Designing a minibinder against an acyl-CoA thioesterase

The binder covers an exposed strand of an acyl-CoA thioesterase from a Rhodospirillaceae bacterium, along with the sheet surface beside it.

Target: MRTRAGTETANRISHEVDVTIQFYDVDPMNIVWHGNYVRFLEQARSELLKKIGFTYHDMNDAGFAFPVVDLRLKFIRPASFGQTVRVRATLIEWENRIRIDYLVYYIKTKENLTKGQTTQLAVDMQTQETQFDCPPVLLERVAAMQ

Starting binder, 70 residues: NDEYVEFTFEINGRPVIYLVFKSAFPPGATEEEVEERLEELAEEALEFFADPDDGPVKVKRYEIRGPLLV

Modelled complex:
Amino acid sequence: MRTRAGTETANRISHEVDVTIQFYDVDPMNIVWHGNYVRFLEQARSELLKKIGFTYHDMNDAGFAFPVVDLRLKFIRPASFGQTVRVRATLIEWENRIRIDYLVYYIKTKENLTKGQTTQLAVDMQTQETQFDCPPVLLERVAAMQ
Amino acid sequence: NDEYVEFTFEINGRPVIYLVFKSAFPPGATEEEVEERLEELAEEALEFFADPDDGPVKVKRYEIRGPLLV
């Protein structure tokens, strides 16, 4: 659900990355192949987590892996070779899981192109058990940024 | 590398993709438990994909692709 700036969504931690569509990203119809959006989302997620101070290194130090357990994509309009798109990743949940919303939009027109969401769960690296709660260090890092 | 279940459905004429990876399910889940959870996830996914600018959500179908997690 989209909301205006200054509501719950406007108070959340986010990060944007720019991706310029390359020839190898498109199909013969000059449309970005849908699978490449997974890679674009990953770029934005990596930078968002770095901004929070909870990279894969920090996860490992805390004793946890955070596998992606689901991925949702809605395709609104296509992107083409030579366009630069902006991927905004927004942290939506962090207490029991890491849930990130993504908006991909064309930088020139601000037109929405693709919406996405990923969910990651904490898995104890020693026991391989999924945890109900995220590690306290994540909650501390998020609180420090709010 | 990770096994997944892919839901494919259409919302207001637009295709959507929803992948649920094997790691979303505890080891030893029965087929019935997996199916029930997948239906819940499919309903939740429709809420995520709803967009007031697109009007009321109309779901055409969904398909399950890939091996079911066991």

The binder's second strand pairs with target residues Val69 to Leu73, and its first helix lies over target Arg72 and Lys74. All structures and binding outcomes here are predictions from modelled interfaces, not measurements. Mutations are always in the binder, and each round is compared with the current lead, initially the starting design.

1. Arg14 rests on target Ile76, Pro15 grazes Lys74 and Phe75, and Phe48 lies against Arg72, Gly116 and Gln117. What follows from Arg14 to Lys, Pro15 to Leu and Phe48 to Tyr? Prediction: The modelled interaction gets stronger, and all three are kept. Lys14 hydrogen-bonds to the target's Ile76 backbone. Leu15 meets His34 and pairs backbones with Phe75, while Tyr48 hydrogen-bonds to Asp101 and the Gly116 backbone. Longer strand pairing and the added hydroxyl may both help, but their shares are unknown.

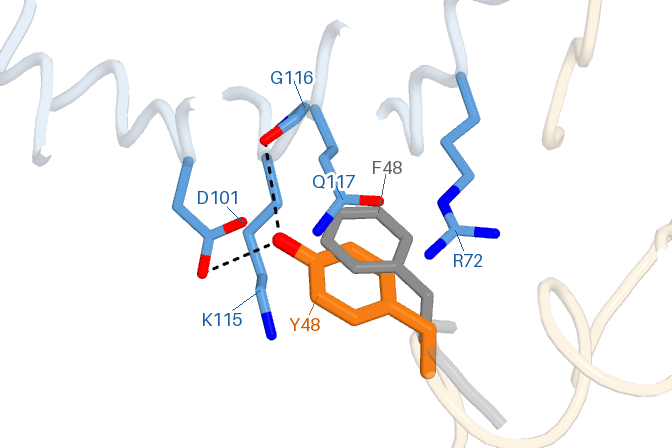
Phe48 to Tyr, old side chain gray and new orange, with target residues including Asp101 and Gly116 in blue. In every panel, a dashed line is a polar contact in that particular model; the text goes by what most predictions agree on, which may be fewer bonds.

2. Ile11, in the first strand, has no lasting target contact. What does Ile11 to Leu do? Prediction: It is predicted to boost binding and joins the lead. Leu11 also stays off the target, so contacts do not explain the gain.

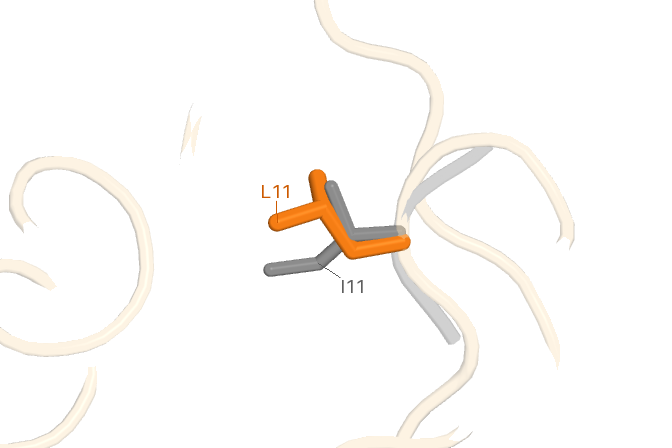
Ile11 to Leu, with no target residue close enough to draw.

3. Val57 sits in a loop without steady target contact. How does Val57 to Pro fare? Prediction: The modelled interaction strengthens, and Pro57 stays. It makes no steady contact either, though binder Tyr18 regains a hydrogen bond to target Asp70 lost in round 1. Proline may stiffen the loop in a useful shape.

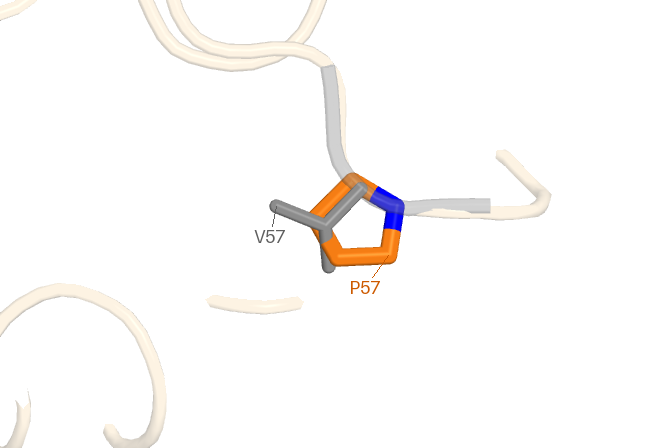
Val57 to Pro, with no target residue in range.

4. Glu31 is another loop residue with no steady target contact. What comes of Glu31 to Pro? Prediction: Modelled binding is about the same, and the lead is unchanged. Pro31 likewise stays off the target.

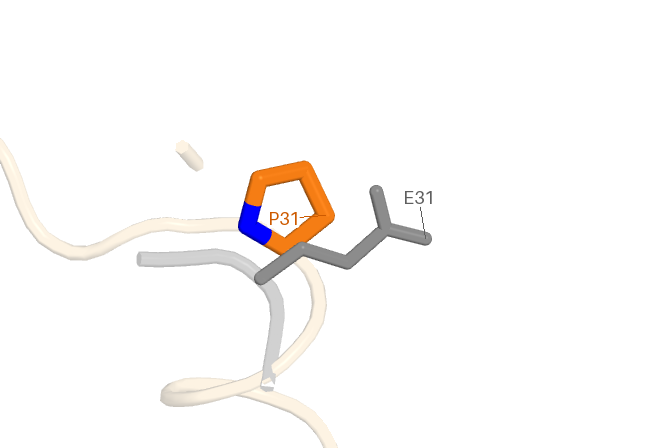
Glu31 to Pro, with no target residue nearby.

5. Tyr48 touches target Arg72, Asp101 and Gln117, hydrogen-bonding to Asp101 and the Gly116 backbone. What happens with Tyr48 to Arg? Prediction: Predicted binding diminishes sharply, and the mutation is dropped. No reliable pose emerges. Arginine could in principle pair with Asp101, but probably suffers from losing the ring and putting positive charge beside Arg72.

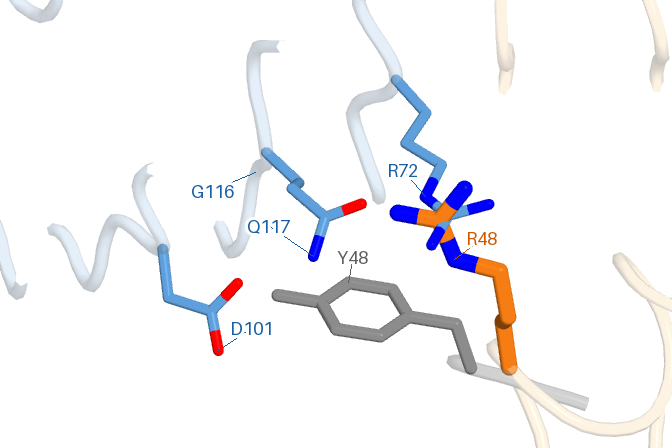
Tyr48 to Arg, overlaid on the lead's pose near target Arg72 and Asp101.

6. Leu15 contacts target His34 and Phe75, Val20 brushes Val69 and Asp70, and Asp51 grazes Lys74. What about Leu15 to Arg, Val20 to Pro and Asp51 to Phe? Prediction: The modelled interaction gets much weaker, and none is kept. The binder's placement becomes uncertain. Proline could distort the pairing strand, but no mutation is tested alone.

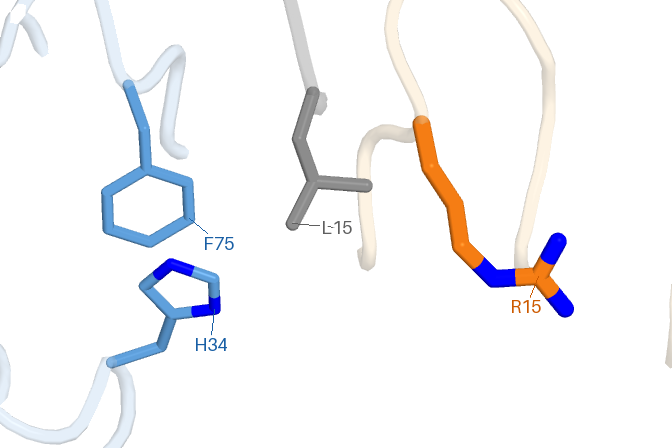
Leu15 to Arg, overlaid on the lead's pose near target His34 and Phe75.

7. Ala45, in the first helix, lightly touches target Arg72. What is the effect of Ala45 to Ile? Prediction: It is predicted to diminish binding greatly and is discarded. There is no dependable pose, suggesting that a bulkier side chain crowds this spot.

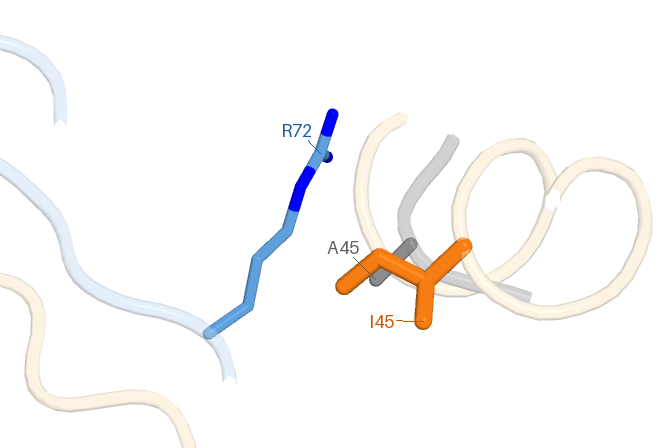
Ala45 to Ile, overlaid on the lead's pose beside target Arg72.

8. Tyr48 hydrogen-bonds to target Asp101 and Gly116, while Pro57 has no steady contact. How do Tyr48 to Phe and Pro57 to Ile fare? Prediction: The modelled interaction becomes far weaker, so the lead stands. Phe48 still lies against Asp101, Gly116 and Gln117 but loses both hydrogen bonds, and Ile57 stays off the target. The missing hydroxyl, a looser loop or both could be responsible.

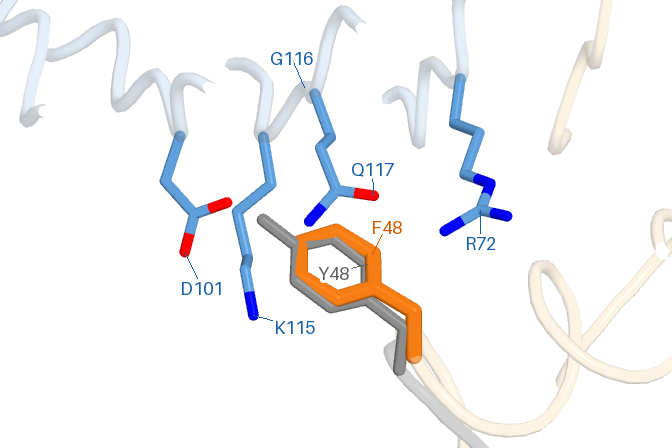
Tyr48 to Phe, among target Arg72, Asp101, Gly116 and Gln117.

9. Loop residue Ser23 skims target Val68, Val69, Leu121 and Thr130. What does Ser23 to Ala do? Prediction: Predicted binding holds about level, and the lead keeps serine. Ala23 only brushes Val69 and Leu121, so the hydroxyl seems to matter little.

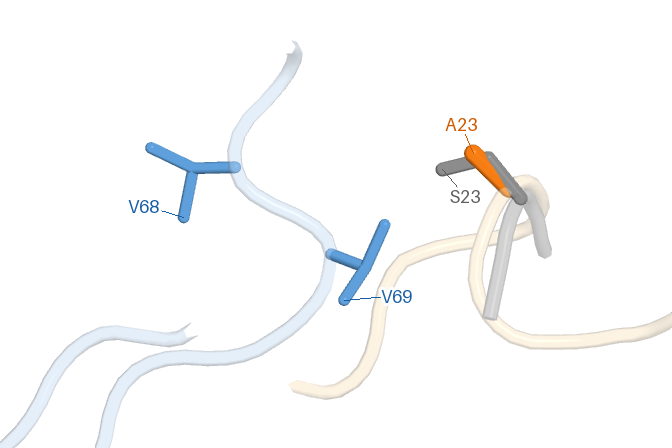
Ser23 to Ala, near target Val68 and Val69.

10. Neither Tyr4 in the first strand nor Leu46 in the first helix steadily touches the target. What follows from Tyr4 to Phe and Leu46 to Ile? Prediction: The pair is predicted to boost binding and is carried forward. Neither gains a contact, and binder Tyr18 loses its hydrogen bond to target Asp70. Better packing within the binder is possible, but the interface offers no explanation.

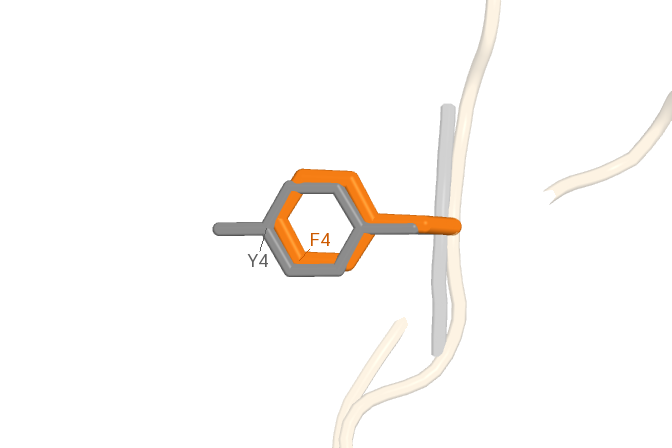
Tyr4 to Phe, with no target residue close enough to show.

11. Leu19 pairs backbones with target Leu71, and Ala24 rests on Val69. Phe49 spans Arg72 to Lys74, Lys115 and Gly116. What comes of Leu19 to Tyr, Ala24 to Asp and Phe49 to Trp? Prediction: The modelled interaction weakens greatly, and all are dropped. Tyr19 keeps its pairing, but Asp24 lands near target Asp70, Trp49 loses Leu73, and binder Phe21 loses its backbone bond to Val69. Repulsion between the aspartates may contribute.

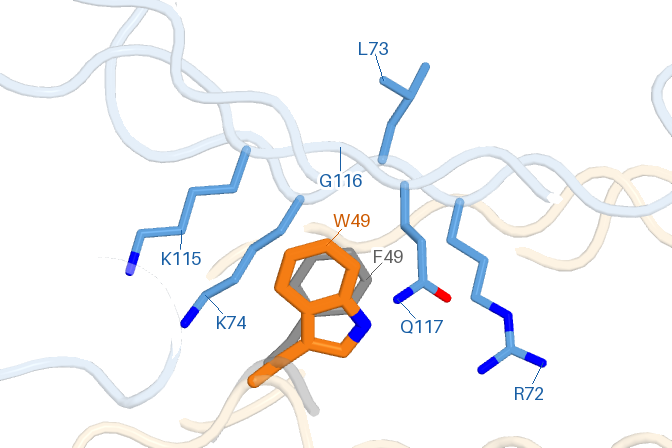
Phe49 to Trp, beside target Arg72, Leu73, Lys74 and Lys115.

12. Leu15 contacts target His34 and Phe75, Phe21 pairs with and rests on Val69, and Ser23 skims Val68, Val69 and Leu121. What about Leu15 to Ile, Phe21 to Arg and Ser23 to Gln? Prediction: Predicted binding diminishes steeply, leaving the lead in place. Ile15 and Arg21 keep the old contacts, and Arg21 adds a hydrogen bond to the Val68 backbone. However, Gln23 has no steady contact and binder Ala24 leaves Val69. This nonpolar patch may suit polar replacements poorly.

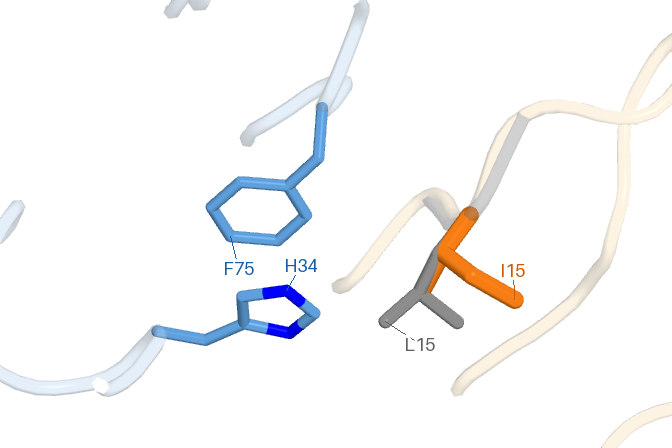
Leu15 to Ile, beside target His34 and Phe75.

13. Leu15 lies against target His34 and Phe75, Phe49 covers the area around Lys74, and Asp54 forms a salt bridge with Lys74. What happens with Leu15 to Phe, Phe49 to Gly and Asp54 to Leu? Prediction: The modelled interaction gets far weaker, and the set is rejected. No trustworthy pose remains. Removing both a ring and a charge partner from Lys74 is plausibly costly, though Phe15 may also hurt.

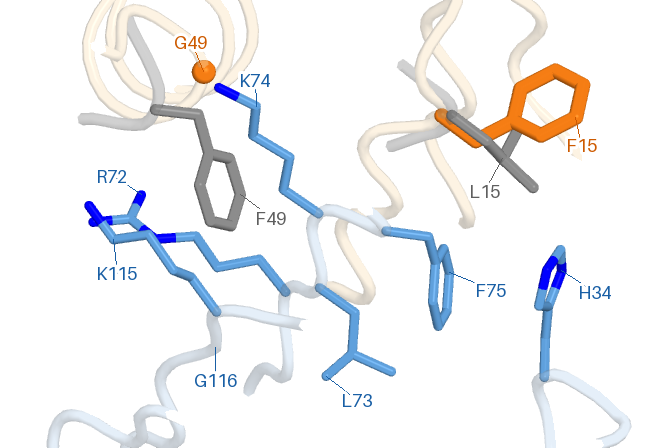
Phe49 to Gly and Leu15 to Phe, overlaid on the lead's pose near target His34, Lys74 and Phe75.

14. Lys14 touches target Lys74 and Ile76 and hydrogen-bonds to the Ile76 backbone. How does Lys14 to Glu fare? Prediction: This is predicted to diminish binding and is not kept. Glu14 gains a salt bridge with Lys74 but loses the hydrogen bond. The bridge may add little because binder Asp54 already pairs with that lysine.

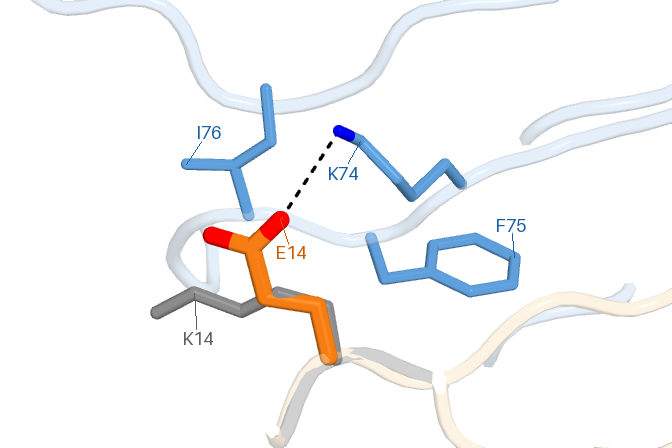
Lys14 to Glu, near target Lys74, Phe75 and Ile76.

15. Leu19 pairs with target Leu71, and Phe49 lies among Arg72, Lys74 and Lys115. What follows from Leu19 to Val and Phe49 to Arg? Prediction: The modelled interaction is much weaker, and both are discarded. The pose is unresolved. Arginine among three positive target residues is a likely problem, though Val19 may contribute.

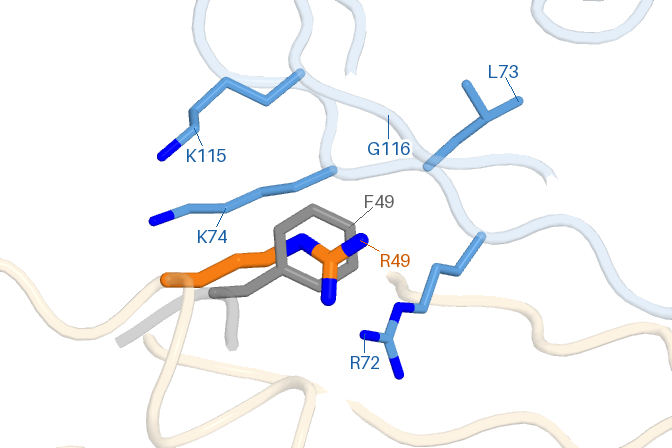
Phe49 to Arg, overlaid on the lead's pose among target Arg72, Lys74 and Lys115.

16. Tyr18 lies along target Asp70, Leu71 and Arg72, Ala24 rests on Val69, and Ala45 grazes Arg72. What comes of Tyr18 to Trp, Ala24 to Pro and Ala45 to Phe? Prediction: Together they are predicted to diminish binding greatly, so the lead stays. Trp18 hydrogen-bonds to Asp70 but loses Leu71, and Pro24 leaves Val69. Phe45 presses on Arg72 while binder Tyr48 loses that contact, again suggesting crowding at position 45.

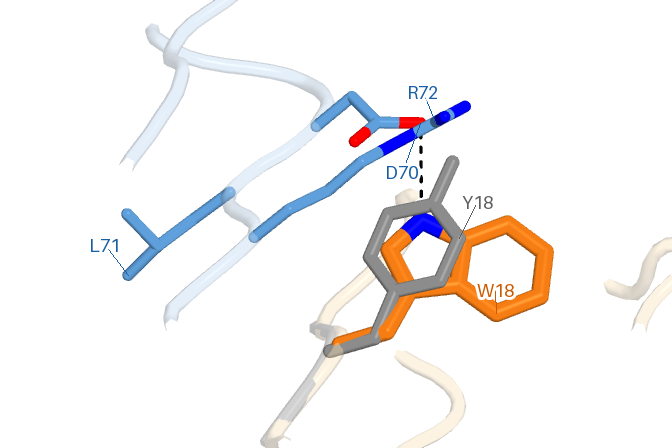
Tyr18 to Trp, beside target Asp70, Leu71 and Arg72.

17. Leu15 touches target His34 and pairs with Phe75. What does Leu15 to Phe do alone? Prediction: The modelled interaction gets far weaker, and leucine stays. Phe15 has the same partners and backbone bond, so contacts do not explain the loss. The rigid ring may fit less well.

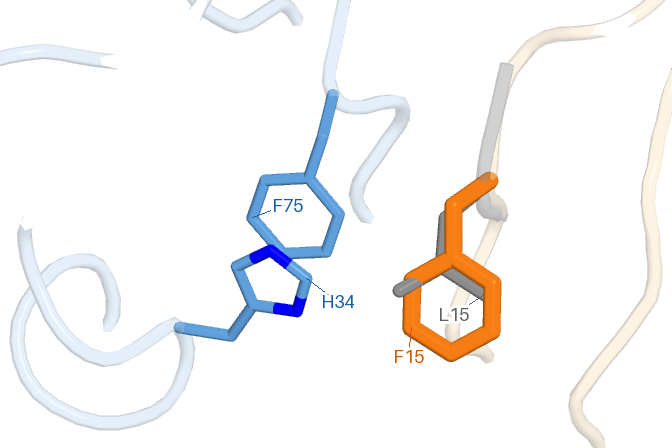
Leu15 to Phe, beside target His34 and Phe75.

18. Asp54 forms a salt bridge with target Lys74. What is the effect of Asp54 to Glu? Prediction: Modelled binding is essentially unchanged, and the lead keeps aspartate. Glu54 preserves the bridge, so either acid seems to serve.

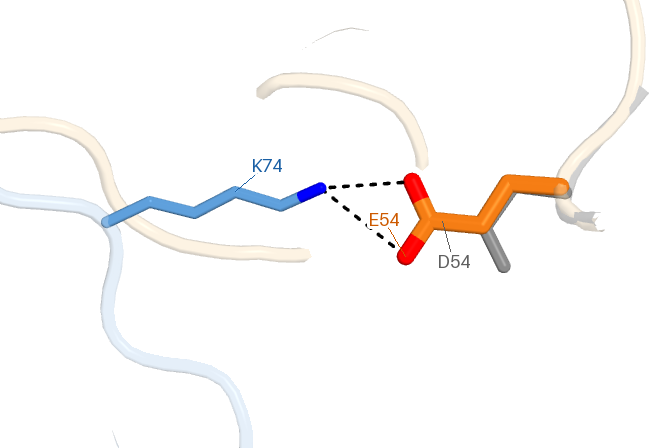
Asp54 to Glu, beside target Lys74.

19. Phe21 pairs with target Val69, Phe49 spans Arg72 to Lys74, Lys115 and Gly116, and Asp54 bridges to Lys74. What about Phe21 to Trp, Phe49 to Gln and Asp54 to Glu? Prediction: Predicted binding diminishes markedly, and none is kept. Trp21 spreads across Val68 to Leu71 and Glu54 holds the bridge, but Gln49 retains only Lys74. Since Glu54 alone is neutral, the lost Phe49 packing is a likely cause, though Trp21 may share in it.

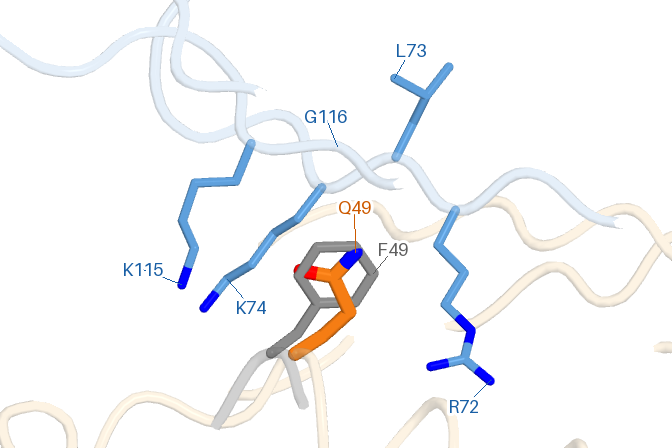
Phe49 to Gln, near target Arg72, Lys74 and Lys115.

The best design is the lead from round 10, carrying Phe4, Leu11, Lys14, Leu15, Ile46, Tyr48 and Pro57. It is predicted to bind far more strongly than the start, with a confidently modelled interface.

Best design: NDEFVEFTFELNGKLVIYLVFKSAFPPGATEEEVEERLEELAEEAIEYFADPDDGPPKVKRYEIRGPLLV

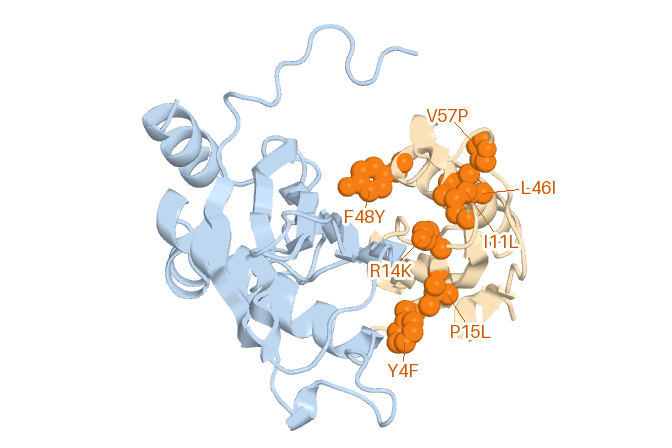
The final complex, target pale blue and binder pale orange, with side chains that differ from the start as orange spheres.

For this target, the predictions favor a binder strand whose residues 15, 17, 19 and 21 pair backbones with target Phe75, Leu73, Leu71 and Val69. They favor Lys14 reaching the Ile76 backbone, leucine at 15 against His34 and Phe75, and Tyr18 along Asp70 to Arg72. On the helix, they favor a small residue at 45, tyrosine at 48 for Asp101 and Gly116, and phenylalanine at 49, although 49 only ever changes alongside other positions. Either acid at 54 suits Lys74. Away from the interface, Leu11, Pro57 and the Phe4 and Ile46 pair are also favored.

The predictions argue against bulk at 45, arginine at 48, phenylalanine at 15 and glutamate at 14. Combined mutations also caution, less conclusively, against proline in the pairing strand, positive charge at 49 and an acid at 24 near target Asp70.